Scientist: Which surface of the target does the binder cover?

Colleague: The target is a bacterial TnsA endonuclease N-terminal domain-containing protein, and the helical minibinder lies across aromatic side chains on its strands and loops, along with a neighbouring helical patch. Every structure and binding effect here is computed, not measured.

Scientist: The target sequence is: MISKKGTLTQLKKSPYGSEDYDSALEREYMVELERDSAVVRWTKKHRLKIPYKVFGFPHKYLPDFSVEYKDGHKEIHETKGLPLILWLSTKLKREAAEEYFEKLGWKYKMITKGRAAFYNKI

The starting binder, our initial template, is: MSKKKFRKTAKRLLRAYKKAVKKDKRLVKKAKKTKSKKKKKKLRKKIDKTLALMDSLEDQRDDLMEDNGASPETMQNIARKHNLIVAA

In silico complex, binder last:
Amino acid sequence: MISKKGTLTQLKKSPYGSEDYDSALEREYMVELERDSAVVRWTKKHRLKIPYKVFGFPHKYLPDFSVEYKDGHKEIHETKGLPLILWLSTKLKREAAEEYFEKLGWKYKMITKGRAAFYNKI
Amino acid sequence: MSKKKFRKTAKRLLRAYKKAVKKDKRLVKKAKKTKSKKKKKKLRKKIDKTLALMDSLEDQRDDLMEDNGASPETMQNIARKHNLIVAA
Repeated sequence: MISKKGTLTQLKKSPYGSEDYDSALEREYMVELERDSAVVRWTKKHRLKIPYKVFGFPHKYLPDFSVEYKDGHKEIHETKGLPLILWLSTKLKREAAEEYFEKLGWKYKMITKGRAAFYNKI
Repeated sequence: MSKKKFRKTAKRLLRAYKKAVKKDKRLVKKAKKTKSKKKKKKLRKKIDKTLALMDSLEDQRDDLMEDNGASPETMQNIARKHNLIVAA
């Protein structure tokens, strides 16, 4: 039985050896990152706070995963399925993060898994 | 859970979400009109709390959908039926 929150340990691709997850989807994705031969390092313990606005009022948030690949490029991954029209905060965070990371030369991705295929049908 | 209970729970979450979005918009408008730094800071705290509620409700809707194998289309149809669609 998998708790929705917890810690994975003995992670070979995490610089810290352990990482916390806040959902079953995050835990599943951590396992995927450990198995992905193109990924050399990843962490949730990054310090990249992204500014964004809701109705013009400023806020900041921390995206889920910083991921580094064998060829040296870096990406930010978020584990949340979308129907964008029902998830205002998620939409605004995504738009701000795409703009922010484009300037750094990083790709921004929203990660969907098996059940998340339902979230892409709107 | 049963289809009846799922739809009742979904409706409750979507209504709470729409209410939270309207509250956030109202609080931001008030904060923009307020000249007092002290009152603006107090409104900022309320805005942050309301945004945290919106984020929590988004997570609860995701959990509800995942736990019941429900599609985003199903949630959107419930929202449309009850006039609970939220625009940015």

Is the binder predicted to bind better or worse with tryptophan in place of its Leu51, which rests against target His59 from helix 2?

Colleague: Far worse, the prediction says. No reliable pose emerges, so I can only infer that the large ring is hard to accommodate in this template.

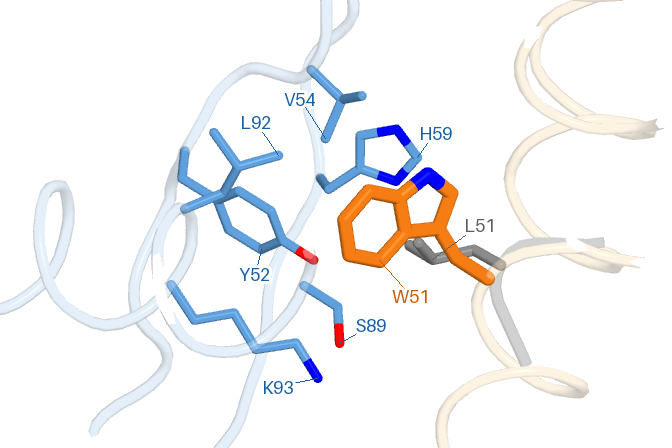
Tryptophan in place of Leu51 near target Tyr52 and His59, with the old side chain gray, the new one orange and target residues blue. Only one of the repeated predictions is pictured each time, with dashes for its possible hydrogen bonds; the discussion ignores those that don't recur across predictions.

Scientist: Do lysine in place of Arg12, alanine in place of Asp24 and valine in place of Met75 cost us any predicted binding? In helix 1, Arg12 has no steady contact and Asp24 grazes target Val54 and Phe55; in helix 3, Met75 grazes target Leu86.

Colleague: Yes, predicted binding drops. The pose is uncertain, and such faint contacts don't explain the loss.

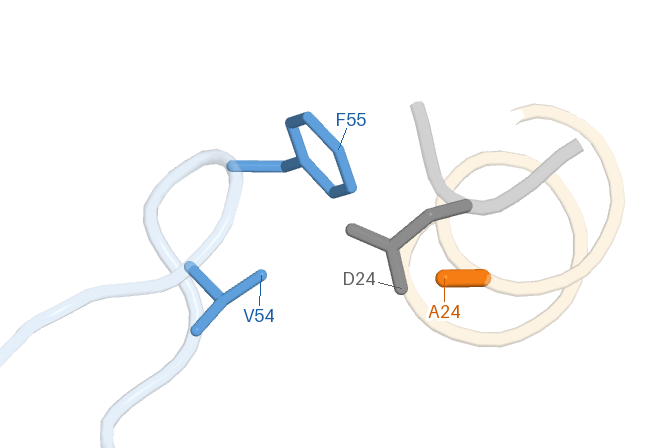
Alanine in place of Asp24, with target Val54 and Phe55.

Scientist: Take tryptophan in place of Leu51, leucine in place of Arg61 and arginine in place of Asp62, all in helix 2. Arg61 hydrogen-bonds to the backbone of target Leu86, Asp62 bonds to target Trp87, and both lean on that ring. Does this variant retain less predicted affinity than the template?

Colleague: Yes, far less is predicted, with no dependable pose. Disturbing the contacts around target Trp87 may contribute, but the replacements can't be separated.

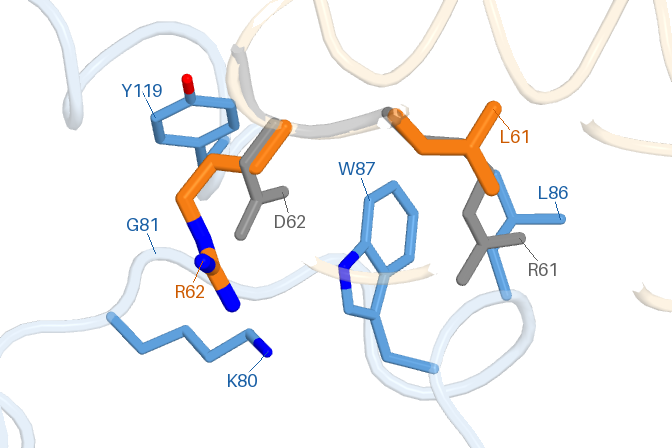
Arginine in place of Asp62 and leucine in place of Arg61, overlaid on the template's pose near target Leu86 and Trp87.

Scientist: Arg44, in helix 2, lies against target Phe57 and bonds to the backbone of target Pro58. Is computed binding better or worse with methionine in its place?

Colleague: Far worse, as modelled, and the binder finds no clear placement. Methionine cannot donate that hydrogen bond, which may matter in this pose.

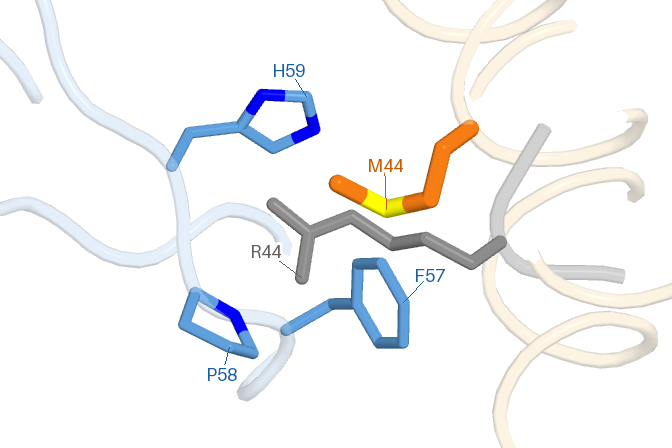
Methionine in place of Arg44, with target Phe57 and Pro58.

Scientist: Is there a predicted cost to proline in place of Arg44, glycine in place of Asp55 and glutamine in place of Ala70? Asp55, in helix 2, bonds to target Ser89 and forms a salt bridge with target Lys93; Ala70, in a loop, brushes target Phe118.

Colleague: Yes, binding is expected to weaken. The pose is unresolved; proline and glycine might destabilize helix 2 besides removing polar contacts.

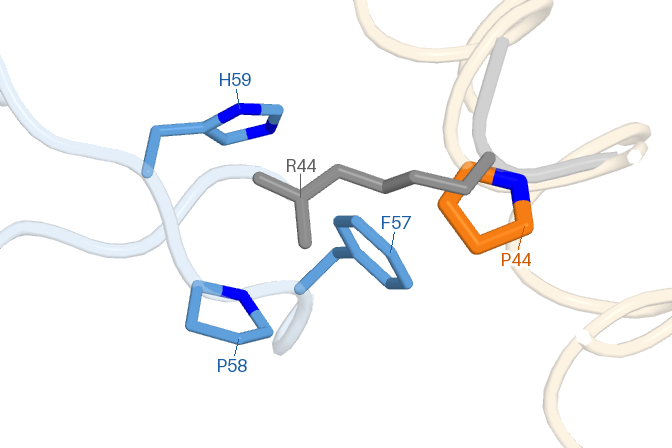
Proline in place of Arg44, with target Phe57 and Pro58.

Scientist: Do we retain less modelled affinity with tyrosine in place of Ile47, which meets target Phe57 from helix 2?

Colleague: Yes, less is predicted. Without a trustworthy pose, crowding by the larger ring is only a guess.

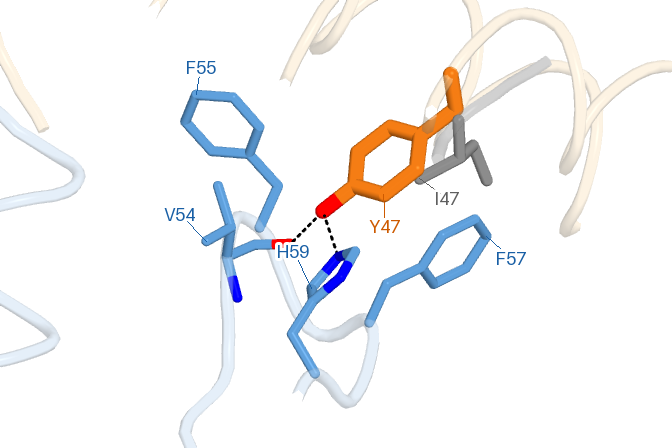
Tyrosine in place of Ile47, with target Phe55 and Phe57.

Scientist: Are arginine in place of Tyr17 and aspartate in place of Pro72 expected to do better or worse? Tyr17, in helix 1, bonds to the backbone of target Leu88; Pro72, in helix 3, touches target Pro83, Tyr119 and Ile122.

Colleague: Far worse in the prediction, with no settled pose. Adding charges beside largely nonpolar residues could be costly at either site.

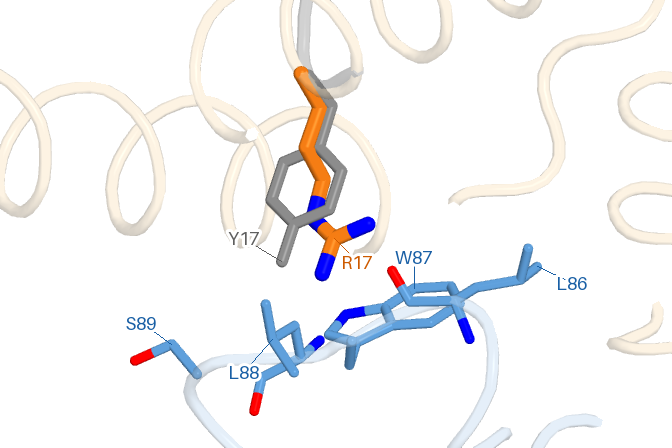
Arginine in place of Tyr17, overlaid on the template's pose near target Trp87 and Leu88.

Scientist: Does glutamate in place of Asp55, the partner of target Ser89 and Lys93, cost us any computed binding?

Colleague: No, it gains predicted binding and becomes the template. The hydrogen bond and salt bridge both persist, while binder Pro72 leaves target Tyr119. The longer side chain may deliver the same charge more comfortably.

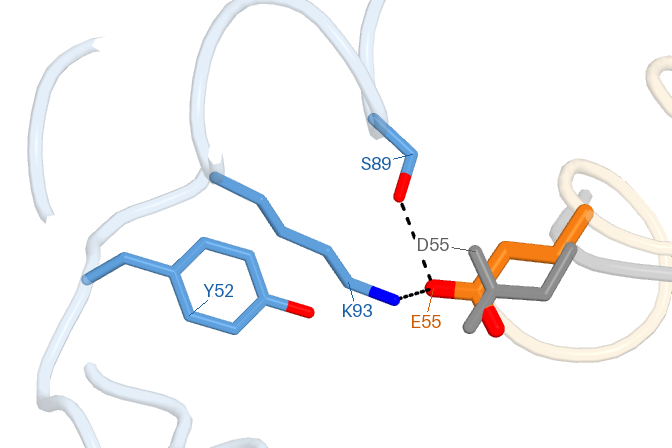
Glutamate in place of Asp55, with target Ser89 and Lys93.

Scientist: Back to two lightly touching residues: does a variant with tyrosine in place of Asp24 and isoleucine in place of Met75 retain less computed affinity?

Colleague: No, about the same is predicted, so the template stays. Tyr24 lies against target Val54 and Phe55, bonding to the former's backbone and to target His59. Binder Leu51 reaches target Val54, and Ile75 has no steady partner. Losses may offset the gains: binder Val28 and Lys32 release target Phe55, and Glu58 loses a bond to the backbone of target Leu88.

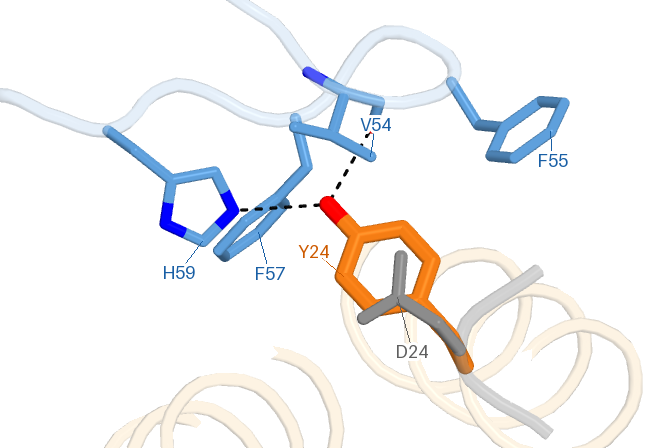
Tyrosine in place of Asp24, with target Val54, Phe55 and His59.

Scientist: Is predicted binding better or worse with isoleucine in place of Tyr17, which bonds to target Leu88?

Colleague: Worse, by the computation, and the placement is uncertain. Both variants lacking Tyr17 suffer, so the current pose may depend on its hydrogen bond.

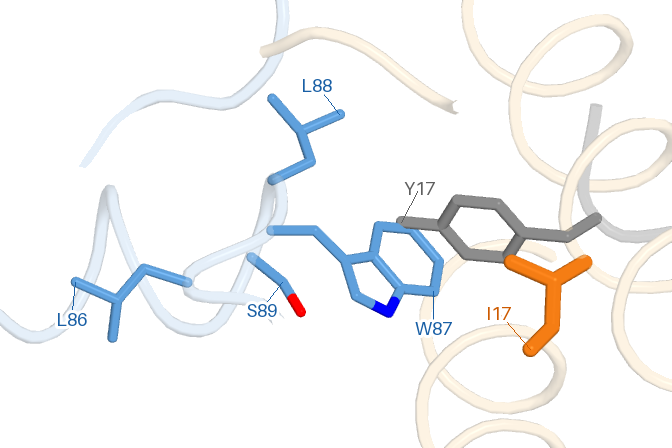
Isoleucine in place of Tyr17, with target Trp87 and Leu88.

Scientist: Are we expected to lose anything with tyrosine in place of Asp24, arginine in place of Asp62 and leucine in place of Met65? Asp24 skims target Val54 and Phe55, Asp62 bonds to target Trp87, and Met65, in helix 2, contacts target Leu82 and Trp87.

Colleague: No, modelled binding improves, and all three enter the template. The pose shifts. Tyr24 again engages target Val54, Phe55 and His59, Arg62 lies along target Pro83 and Leu84, and Leu65 only brushes target Trp87. Binder Tyr17 loses its bond, and Val28 and Lys32 leave target Phe55, but helix 3 gains contacts with target Pro83 and Leu86. The new packing may outweigh the losses, though no single replacement can take credit.

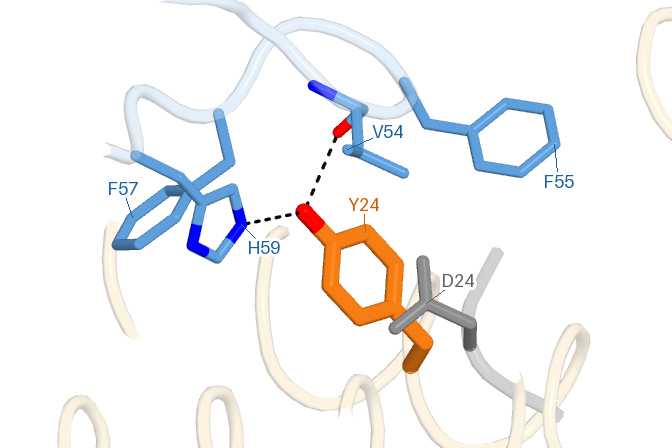
Tyrosine in place of Asp24, with target Val54, Phe55, Phe57 and His59.

Scientist: Leu51 now touches target Val54 and His59, and Met75 touches target Pro83. Is less modelled affinity retained with tryptophan in place of Leu51 and isoleucine in place of Met75?

Colleague: No, this variant is predicted to hold more, and becomes the template. Trp51 bonds to target Tyr52 and nestles against it and target Val54, His59 and Ser89; Ile75 stays on target Pro83. The same tryptophan fares far worse in the starting design, so the shifted pose may be what makes room for it.

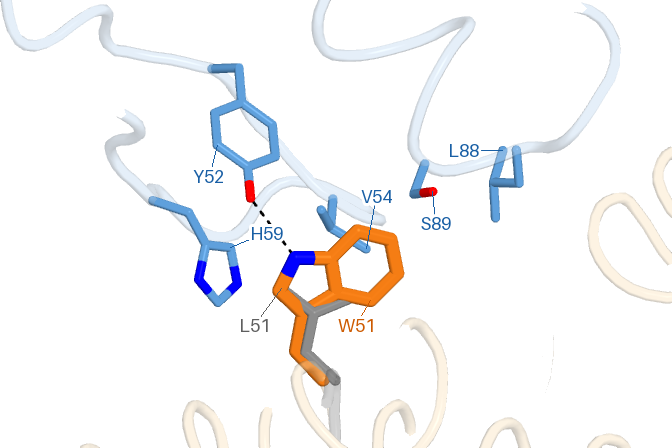
Tryptophan in place of Leu51, with target Tyr52, Val54, His59 and Ser89.

Scientist: Is a variant with methionine in place of Glu58 and arginine in place of Asn83 predicted to bind better or worse? Glu58, in helix 2, bonds to the side chain and backbone of target Ser89; Asn83, in helix 3, bonds to the backbone of target Leu86 and Leu88.

Colleague: Worse, according to the prediction. Met58 rests on target Trp87, and Arg83 has no lasting contact. The lost bonds probably outweigh new contacts, including one from binder Asp48 to target His59.

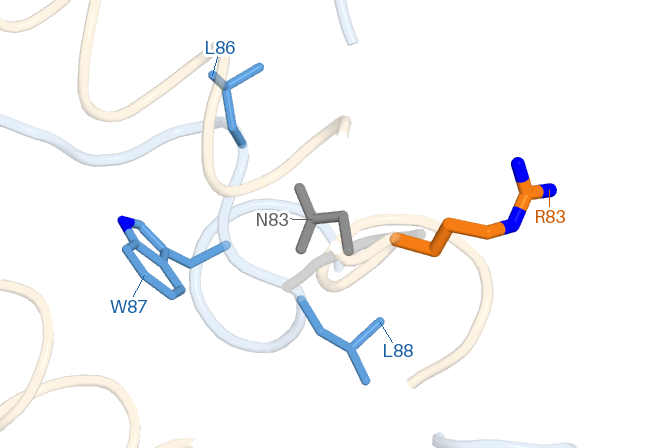
Arginine in place of Asn83, with target Leu86, Trp87 and Leu88.

Scientist: Does arginine in place of Glu58, that partner of target Ser89, carry a predicted cost by itself?

Colleague: Yes, computed binding falls. Arg58 keeps a bond to target Ser89 and touches target Leu84 and Trp87, but sits near the positive target Lys80. Repulsion may explain why the pose shifts, shedding contacts with target Pro83 and Leu86.

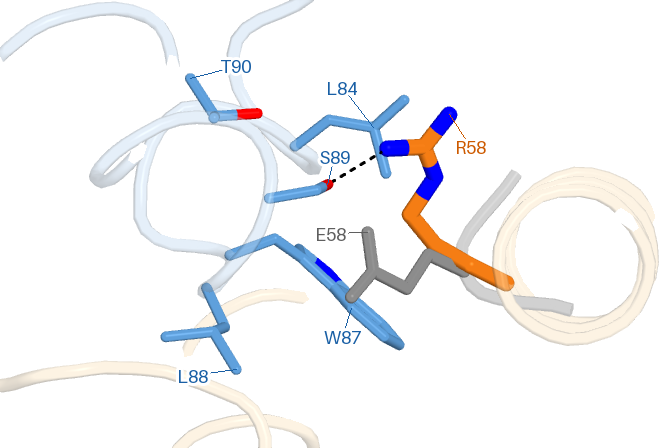
Arginine in place of Glu58, with target Leu84, Trp87 and Ser89.

Scientist: Arg61 leans on target Trp87. Does the variant with leucine in its place retain less predicted affinity?

Colleague: Yes, less is expected. Leu61 scarcely reaches the ring, and the pose moves, drawing binder Arg62 and Ile75 off target Pro83. Arginine's reach seems to be what counts.

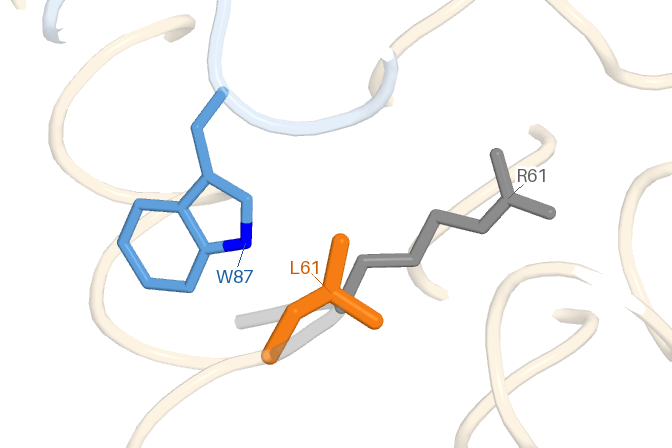
Leucine in place of Arg61, with target Trp87.

Scientist: Are we expected to be better or worse off with glutamine in place of Glu58 and serine in place of Val86? Glu58 holds target Ser89, and Val86, in helix 3, sits against target Phe55 and Leu88.

Colleague: Far worse, the prediction suggests. Gln58 touches target Trp87 without bonding to target Ser89, Ser86 has no stable contact, and binder Asn83 loses its bond to target Leu86. Removing the charge and the hydrophobic packing could both contribute.

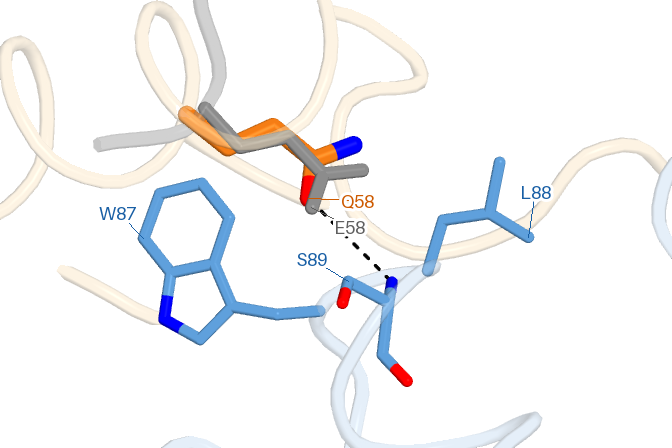
Glutamine in place of Glu58, with target Trp87, Leu88 and Ser89.

Scientist: Is there a computed cost to leucine in place of Ile47, arginine in place of Asn77 and glutamate in place of Ala79? Ile47 meets target Phe57; in helix 3, Asn77 has no steady contact and Ala79 rests on target Leu86 and Trp87.

Colleague: No, predicted binding rises, making this the template. Leu47 keeps target Phe57, Arg77 has no steady partner, and Glu79 only grazes target Leu86 and Trp87. Binder Leu65 settles on target Trp87, and His82 gains packing and a backbone bond at target Leu88, while Val28, Ile75 and Gln76 lose contacts. The benefit may be indirect; the contacts don't single out a replacement.

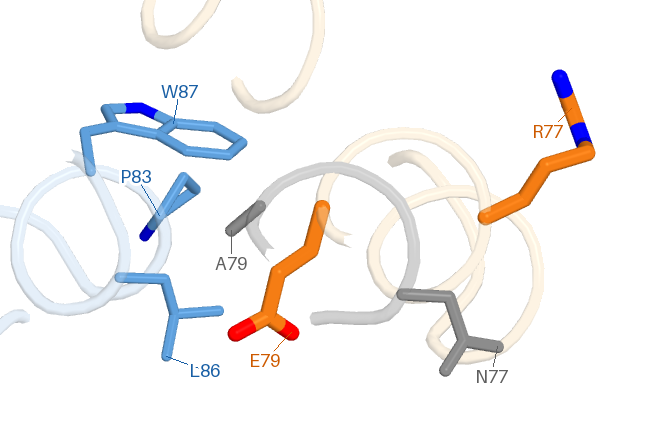
Glutamate in place of Ala79 and arginine in place of Asn77, with target Pro83, Leu86 and Trp87.

Scientist: Which design is best overall?

Colleague: That variant, which has a confidently modelled interface and is predicted to bind far better than the start. It carries Tyr24, Leu47, Trp51, Glu55, Arg62, Leu65, Ile75, Arg77 and Glu79, and reads: MSKKKFRKTAKRLLRAYKKAVKKYKRLVKKAKKTKSKKKKKKLRKKLDKTWALMESLEDQRRDLLEDNGASPETIQRIERKHNLIVAA

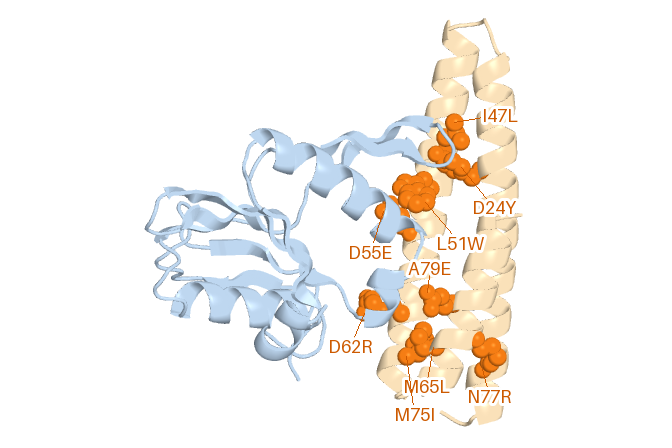
The final complex, with the target pale blue, the binder pale orange and side chains that differ from the start as orange spheres.

Scientist: So what does this target want from a binder?

Colleague: The predictions favor aromatic side chains that also hydrogen-bond: binder Tyr24 and Trp51, covering target Tyr52, Val54, Phe55 and His59. Both appear in improved variants only alongside other replacements. Target Phe57 takes binder Arg44 and an aliphatic residue at 47.

They also favor glutamates at binder positions 55 and 58, facing target Lys93 and Ser89 respectively. Around target Trp87 go the binder's long Arg61, nonpolar Leu65 and Ile78, and His82, while its hydrophobic Val86 covers target Phe55 and Leu88.

They disfavor methionine at binder position 44, tyrosine at 47, a positive charge at 58 and leucine at 61. Combinations that neutralize Glu58 or put proline and glycine into helix 2 also fare poorly, as does removing Tyr17 while it still bonds to the target's backbone.